# Mutating a nanobody against the RNA polymerase subunit RPB8

The target was subunit RPB8 of a DNA-directed RNA polymerase from the TACK archaea: MSKVRLSSVRSDPIFDINILSFESLDRSFEATLEFPKGLIDLKEGMEADLTLGEEGEGDIIMKGVVYKFDDSSRTIEISFHGLLMKLTYSKAAPFKLSQGEEVYLTIKFA

The starting binder was a nanobody: EVQLLESGGGEVQPGGSLRLSCAASGSIFSRNIMSWYRQAPGKQREWVSTIGYDGRKYYAESVKGRFTISRDNAKNTLYLQMSSLRAEDTAVYYCARNGEYRDGYIYILIYWGQGTLVTVKP

This is the structural model for those sequences.
Amino acid sequence: MSKVRLSSVRSDPIFDINILSFESLDRSFEATLEFPKGLIDLKEGMEADLTLGEEGEGDIIMKGVVYKFDDSSRTIEISFHGLLMKLTYSKAAPFKLSQGEEVYLTIKFA
Amino acid sequence: EVQLLESGGGEVQPGGSLRLSCAASGSIFSRNIMSWYRQAPGKQREWVSTIGYDGRKYYAESVKGRFTISRDNAKNTLYLQMSSLRAEDTAVYYCARNGEYRDGYIYILIYWGQGTLVTVKP
């Protein structure tokens, strides 16, 4: 579980989908997440607990597959049935994940 | 498995109206978050409208004031009332179920219908 802030909510006018940007409060990682419009009210500055791994408890749960885990570029990419997440970390991977693994994303807003 | 079947598409003159329906099965409909999307020839699929499990409604800017999303939980049916139709509304319209409310959380998993064609004549 990592504490994060929703730093932006952006609409991609070409693909017409929300792109959420998260920054971890300890500054160890950032992430972007493709997210369907109209599911919940999202405001920049919201804080949340973010978890990748086993199914947890939260406000939002998504199931996906670790598409790419490249420690040399410090990048993890996950597909939630076509909704993409890209996580970039600064030193150590914040979650214990393996390429090809099924994972759950759990988000619980403060 | 969620199954979605759209109906109500057809040809209409500019300024006209149509009502689309989407019959849903394979889930507890009142817990679903339901949406309409559309795809015009040669373009990417775009979001049109969403209705939450709590009845809250959301619209793309291009359709606000002209389209109304609604649901009938007793009939497991999602609707899109379209009015003041324009040529740029011509598209295949898809019903989608984006997620399910499960006792305090939303589980996001998207299911798609096969689409219904709306043609607004020039």

Let's begin with the site, numbering each chain sequentially rather than by an antibody scheme. The binder's CDR3 lay along a target strand, hydrogen-bonding backbone to backbone with Asp59 and Ile61, while its side chains met hydrophobic target residues such as Phe35, Leu39 and Met62. Next door, CDR2 and the framework touched the target loop running from Lys37 to Asp41.

Every structure and outcome here reflects how a prediction model saw the interface, and none was measured at the bench. Each mutant was built from, and compared with, the best design so far, which we'll call the incumbent.

## 1. I106L+I108V

The binder bearing I106L+I108V was predicted to stick to the target less well than the incumbent. Both isoleucines had hydrogen-bonded to the target strand through their backbones, and Ile108 had nestled against target Phe35, Leu39, Ile60 and Met62. The mutant could not be placed reliably. Valine may have underfilled that patch, but we can't separate the two mutations here.

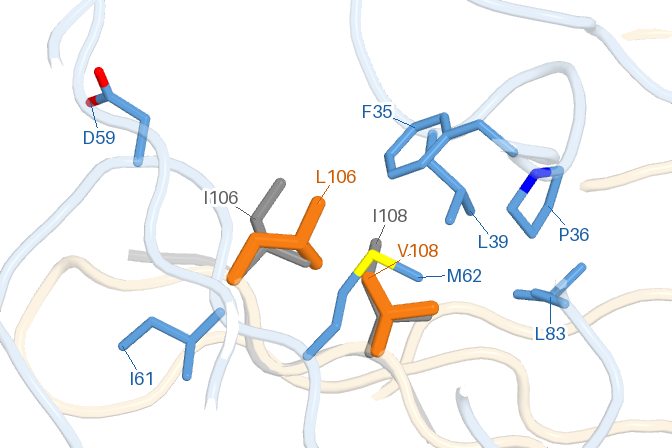
I106L+I108V, with old side chains in gray, new ones in orange, and target residues including Phe35, Leu39 and Met62 in blue. These views use one predicted model apiece and draw its polar contacts as dashes; the text counts only contacts that most of the models share.

## 2. Y107Q

Following Y107Q, predicted affinity decreased relative to the incumbent. The binder's Tyr107 had rested on target Ile61 and Lys63, whereas glutamine's position was uncertain. A broad ring may cover those side chains better than a flexible amide can.

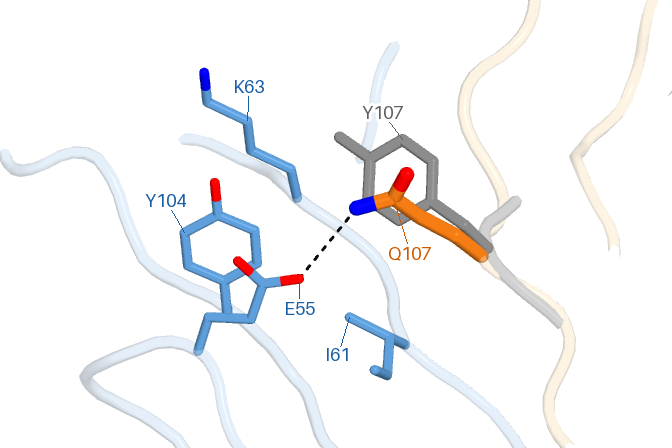
Y107Q beside target Glu55, Ile61 and Lys63.

## 3. Y58N

The Y58N mutant's computed affinity decreased. In CDR2, Tyr58 had lain against target Gly38, and with asparagine no dependable arrangement emerged. Glycine leaves its backbone open to a flat ring, which asparagine was perhaps too small to replace.

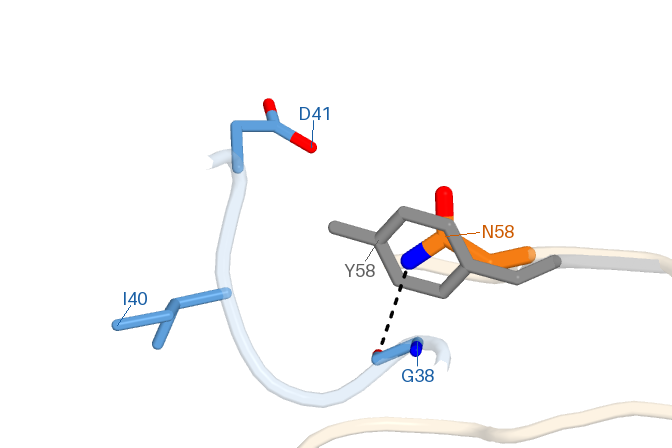
Y58N near target Gly38, Ile40 and Asp41.

## 4. I108L

With I108L, binding was expected to be compromised. Leucine is as large and as greasy as isoleucine, yet the model no longer seated it convincingly in the target patch around Phe35 and Met62. That suggests side-chain shape mattered here, or perhaps isoleucine's preference for an extended backbone.

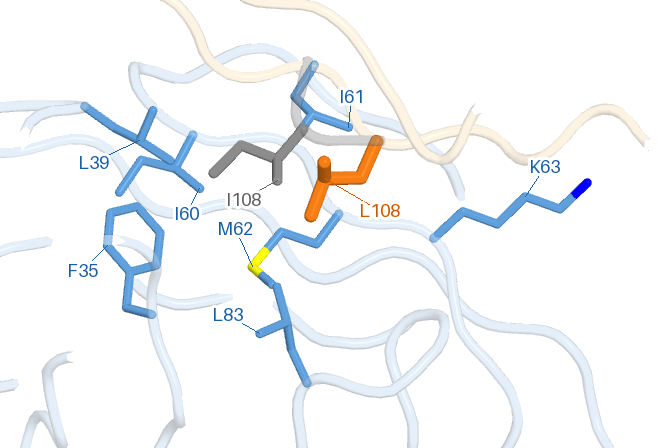
I108L among target Phe35, Leu39, Ile60 and Met62.

## 5. N98F+Y107K

The binder carrying N98F+Y107K was modelled as holding the target more weakly than the incumbent. Its Asn98 had touched target Leu39, and its Tyr107 target Ile61 and Lys63; neither replacement had a trustworthy position. Losing the ring and bringing a positive charge near Lys63 could have hurt, though so could the bulky phenylalanine.

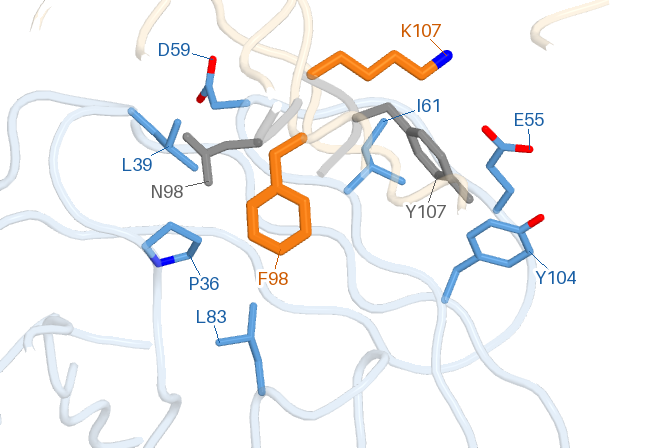
N98F+Y107K with target Pro36, Leu39, Glu55 and Ile61.

## 6. Y58P+Y105F

After Y58P+Y105F, computed affinity fell below the incumbent's. The binder's Tyr58 had covered target Gly38, and its Tyr105 had leaned on target Asp59 and Ile61. The new contacts were unresolved. Proline removes an aromatic ring and constrains the backbone, making it the likelier culprit, but neither mutation was tried alone.

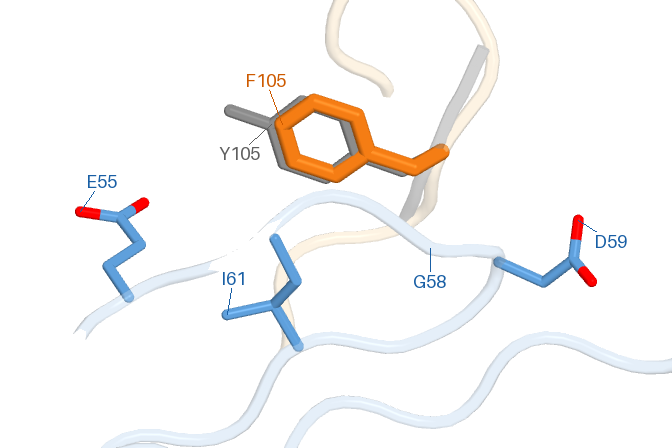
Y105F near target Glu55, Gly58, Asp59 and Ile61.

## 7. I106H

The I106H mutant's predicted affinity decreased sharply. The binder's Ile106 had paired with the target strand and pressed against its Ile60, while histidine found no clear placement. A polar ring was probably a poor match for this hydrophobic spot.

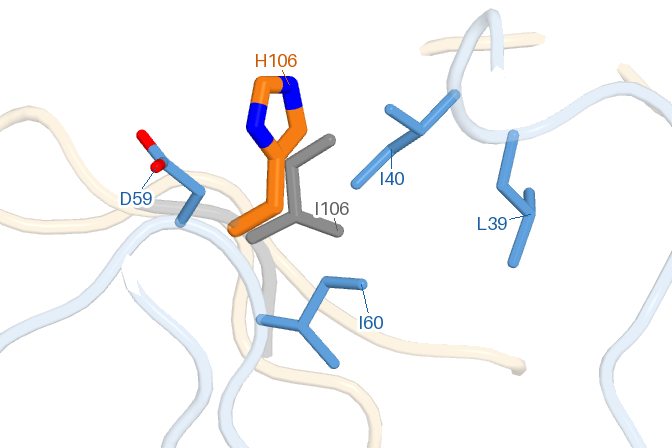
I106H beside target Leu39, Ile40, Asp59 and Ile60.

## 8. Y105G

With Y105G, binding was expected to improve, and this mutant became the incumbent. Where tyrosine had leaned on target Asp59 and Ile61, glycine only grazed them and Gly58. The binder's Ile106 and Ile108 lost contact with target Ile60, but its Tyr107 gained a hydrogen bond to target Glu55. Shedding the ring may have let CDR3 settle differently, so a side chain that touches the target isn't necessarily helping.

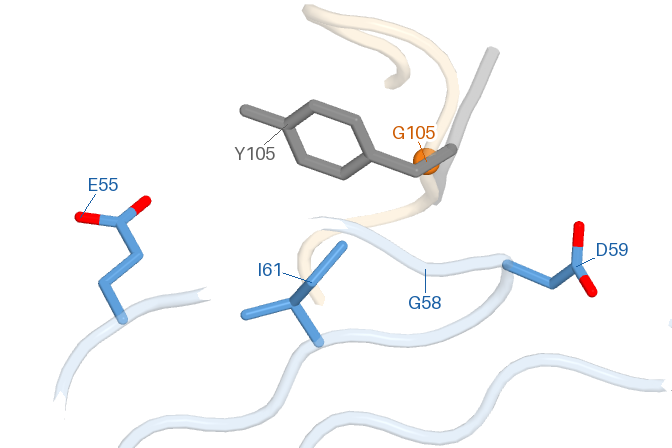
Y105G alongside target Glu55, Gly58, Asp59 and Ile61.

## 9. T50S+R102M

The binder bearing T50S+R102M was predicted to stick better than the incumbent, and both mutations were kept. Its Ser50 sat against target Gly38, as threonine had. Its Arg102 had only brushed target Glu55, and methionine made no lasting contact. Meanwhile, binder Ile106 regained target Ile60, and binder Ile108 lost target Phe35 and Leu39. These contacts don't explain the gain or tell us which mutation supplied it.

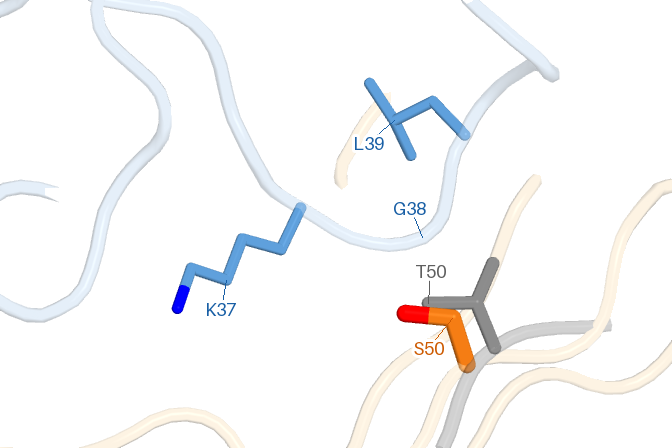
T50S beside target Lys37, Gly38 and Leu39.

## 10. Y107M

Following Y107M, modelled affinity dropped far below the incumbent's. The binder's Tyr107 had been resting on target Ile61 while hydrogen-bonding to target Glu55, and methionine could not be located with any certainty. It offers neither a ring nor a hydroxyl, so hydrophobicity alone apparently wasn't enough.

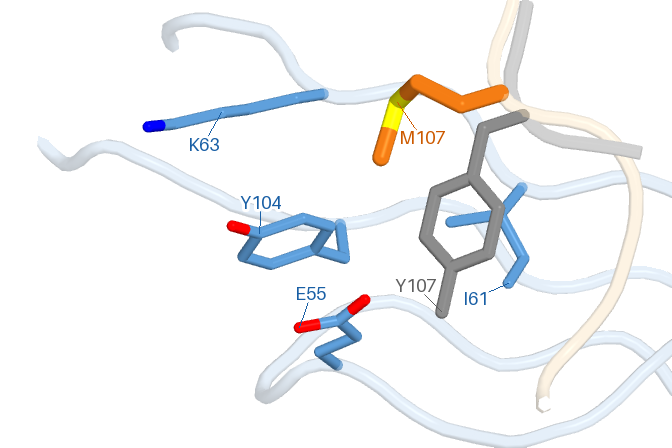
Y107M near target Glu55, Ile61 and Lys63.

## 11. Y107M+I108Y

The Y107M+I108Y mutant's predicted affinity decreased steeply, and its interface was poorly defined. The binder again gave up its hydrogen-bond partner for target Glu55, and also Ile108, which had fitted against target Pro36 and Met62. Tyrosine might crowd that space, but Y107M alone had already caused a large drop.

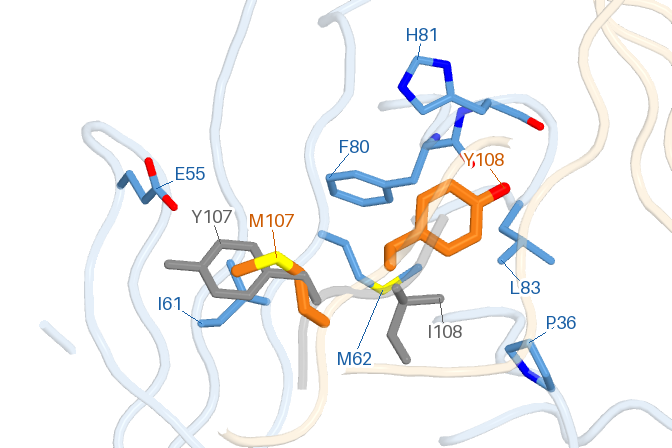
Y107M+I108Y among target Pro36, Glu55, Ile61 and Met62.

## 12. S50T+G104L

With S50T+G104L, binding was expected to be badly compromised. The binder's Ser50 had contacted target Gly38, and its Gly104 had skimmed target Gly58; the mutant gave no reliable geometry. CDR3 may have needed glycine's small size or flexibility, although restoring threonine could also have cost something.

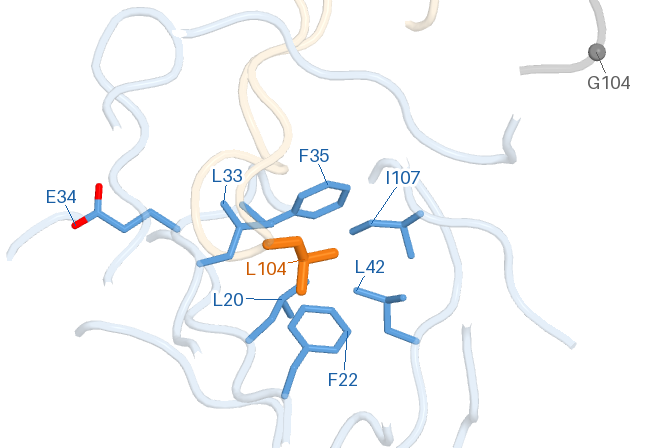
G104L, with the mutant laid onto the earlier design's pose, shown with target Leu20, Phe22, Leu33 and Phe35.

## 13. Y58R+I106Y

The binder carrying Y58R+I106Y was predicted to hold on far less well than the incumbent. Its Tyr58 had lain on target Gly38 and its Ile106 on target Ile60, and neither replacement was placed convincingly. Arginine might seem suited to the target's nearby Asp41, but any attraction didn't rescue the pair. Tyrosine, like histidine before it, may have fitted poorly at position 106.

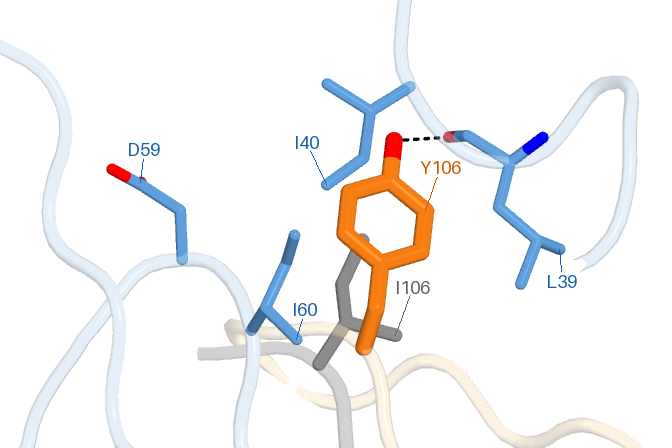
I106Y beside target Leu39, Ile40, Asp59 and Ile60.

## 14. I106L

Following I106L, predicted affinity increased over the incumbent's, and the mutation was carried forward. The binder's Leu106 kept the backbone bond to target Ile61 but gave up the one to Asp59, along with the packing on Ile60. In exchange, binder Gly104 formed a backbone hydrogen bond with target Gly58, and binder Tyr58 both touched and hydrogen-bonded to target Asp41. The benefit may therefore have come from a shift across the interface.

Remember that this mutation had fared worse alongside I108V. That casts suspicion on the valine, although the rest of the binder had also changed since then.

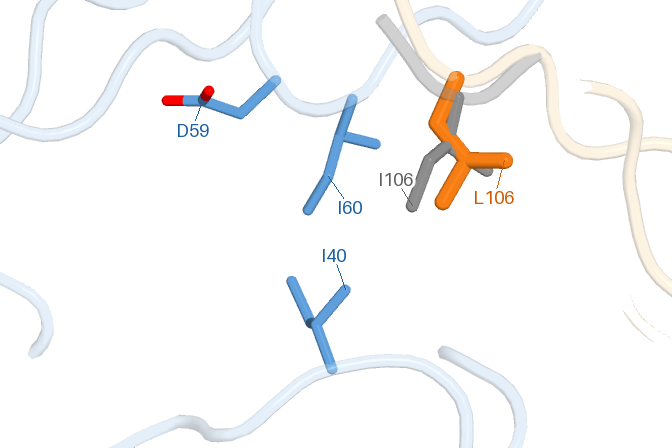
I106L near target Ile40, Asp59 and Ile60.

## 15. S50T+Y107W

The S50T+Y107W mutant's computed affinity decreased greatly. The binder's Ser50 had met target Gly38, and its Tyr107 target Glu55 and Ile61; where their replacements sat was unclear. Tryptophan is aromatic, but it is larger and lacks the hydroxyl that presumably reached Glu55. Threonine may again have shared the blame.

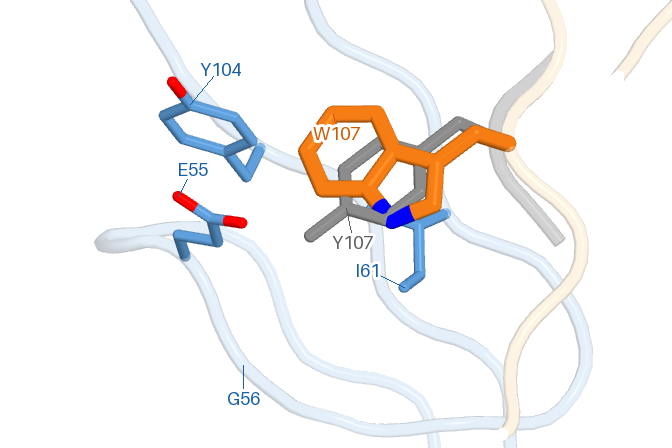
Y107W with target Glu55, Gly56 and Ile61.

## 16. Y58N+Y107W

With Y58N+Y107W, binding was expected to suffer severely. The binder lost the tyrosines that had hydrogen-bonded to target Asp41 and Glu55, and no well-defined complex emerged. Y58N had been unfavorable alone in the starting design, so we can't assign the whole loss to tryptophan.

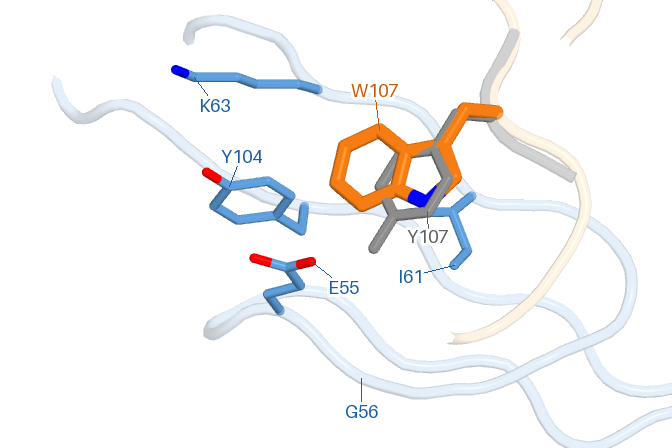
Y107W near target Glu55, Gly56, Ile61 and Lys63.

## The best design and what this target wants

The best design was mutant 14, which carried T50S+R102M+Y105G+I106L and was predicted to bind far better than the start, with a confidently modelled interface.

Here is its sequence: EVQLLESGGGEVQPGGSLRLSCAASGSIFSRNIMSWYRQAPGKQREWVSSIGYDGRKYYAESVKGRFTISRDNAKNTLYLQMSSLRAEDTAVYYCARNGEYMDGGLYILIYWGQGTLVTVKP

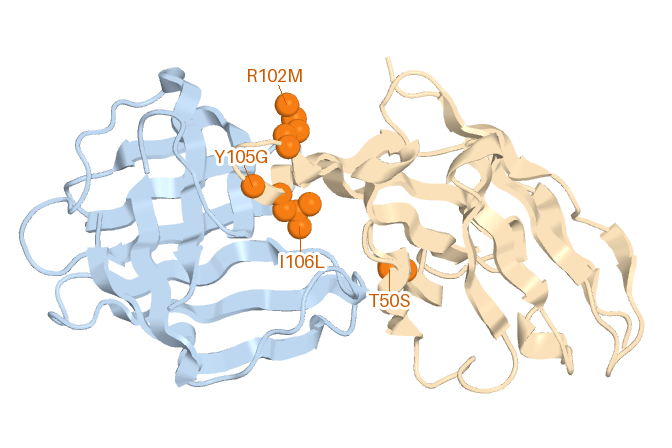
The whole final complex, with the target in pale blue, the binder in pale orange and the side chains that differ from the start as orange spheres.

So what should we take away? The predictions favored a CDR3 that paired its backbone with the target's, Gly104 with target Gly58, and Leu106 and Ile108 with target Ile61. Along that stretch of the binder, they preferred glycine to tyrosine at 105 and an aliphatic side chain at 106. They favored tyrosine at 107, reaching target Glu55 and Ile61, and isoleucine at 108, against target Phe35, Pro36 and Met62.

In CDR2, they favored Tyr58 over target Gly38 and Asp41. Ser50 was favored too, though its gain was seen only together with Met102 in CDR3. Other contacts were never tested by mutation, including binder Arg56's salt bridge to target Asp41, and the hydrogen bonds from framework Gln44 and Trp47 to the target stretch from Pro13 to Asp16.

Finally, the predictions argued against replacing the binder's Tyr58 or Tyr107, putting a ring at 106 and, less certainly, adding bulk at 104. At 108, even a change as modest as isoleucine to leucine was disfavored.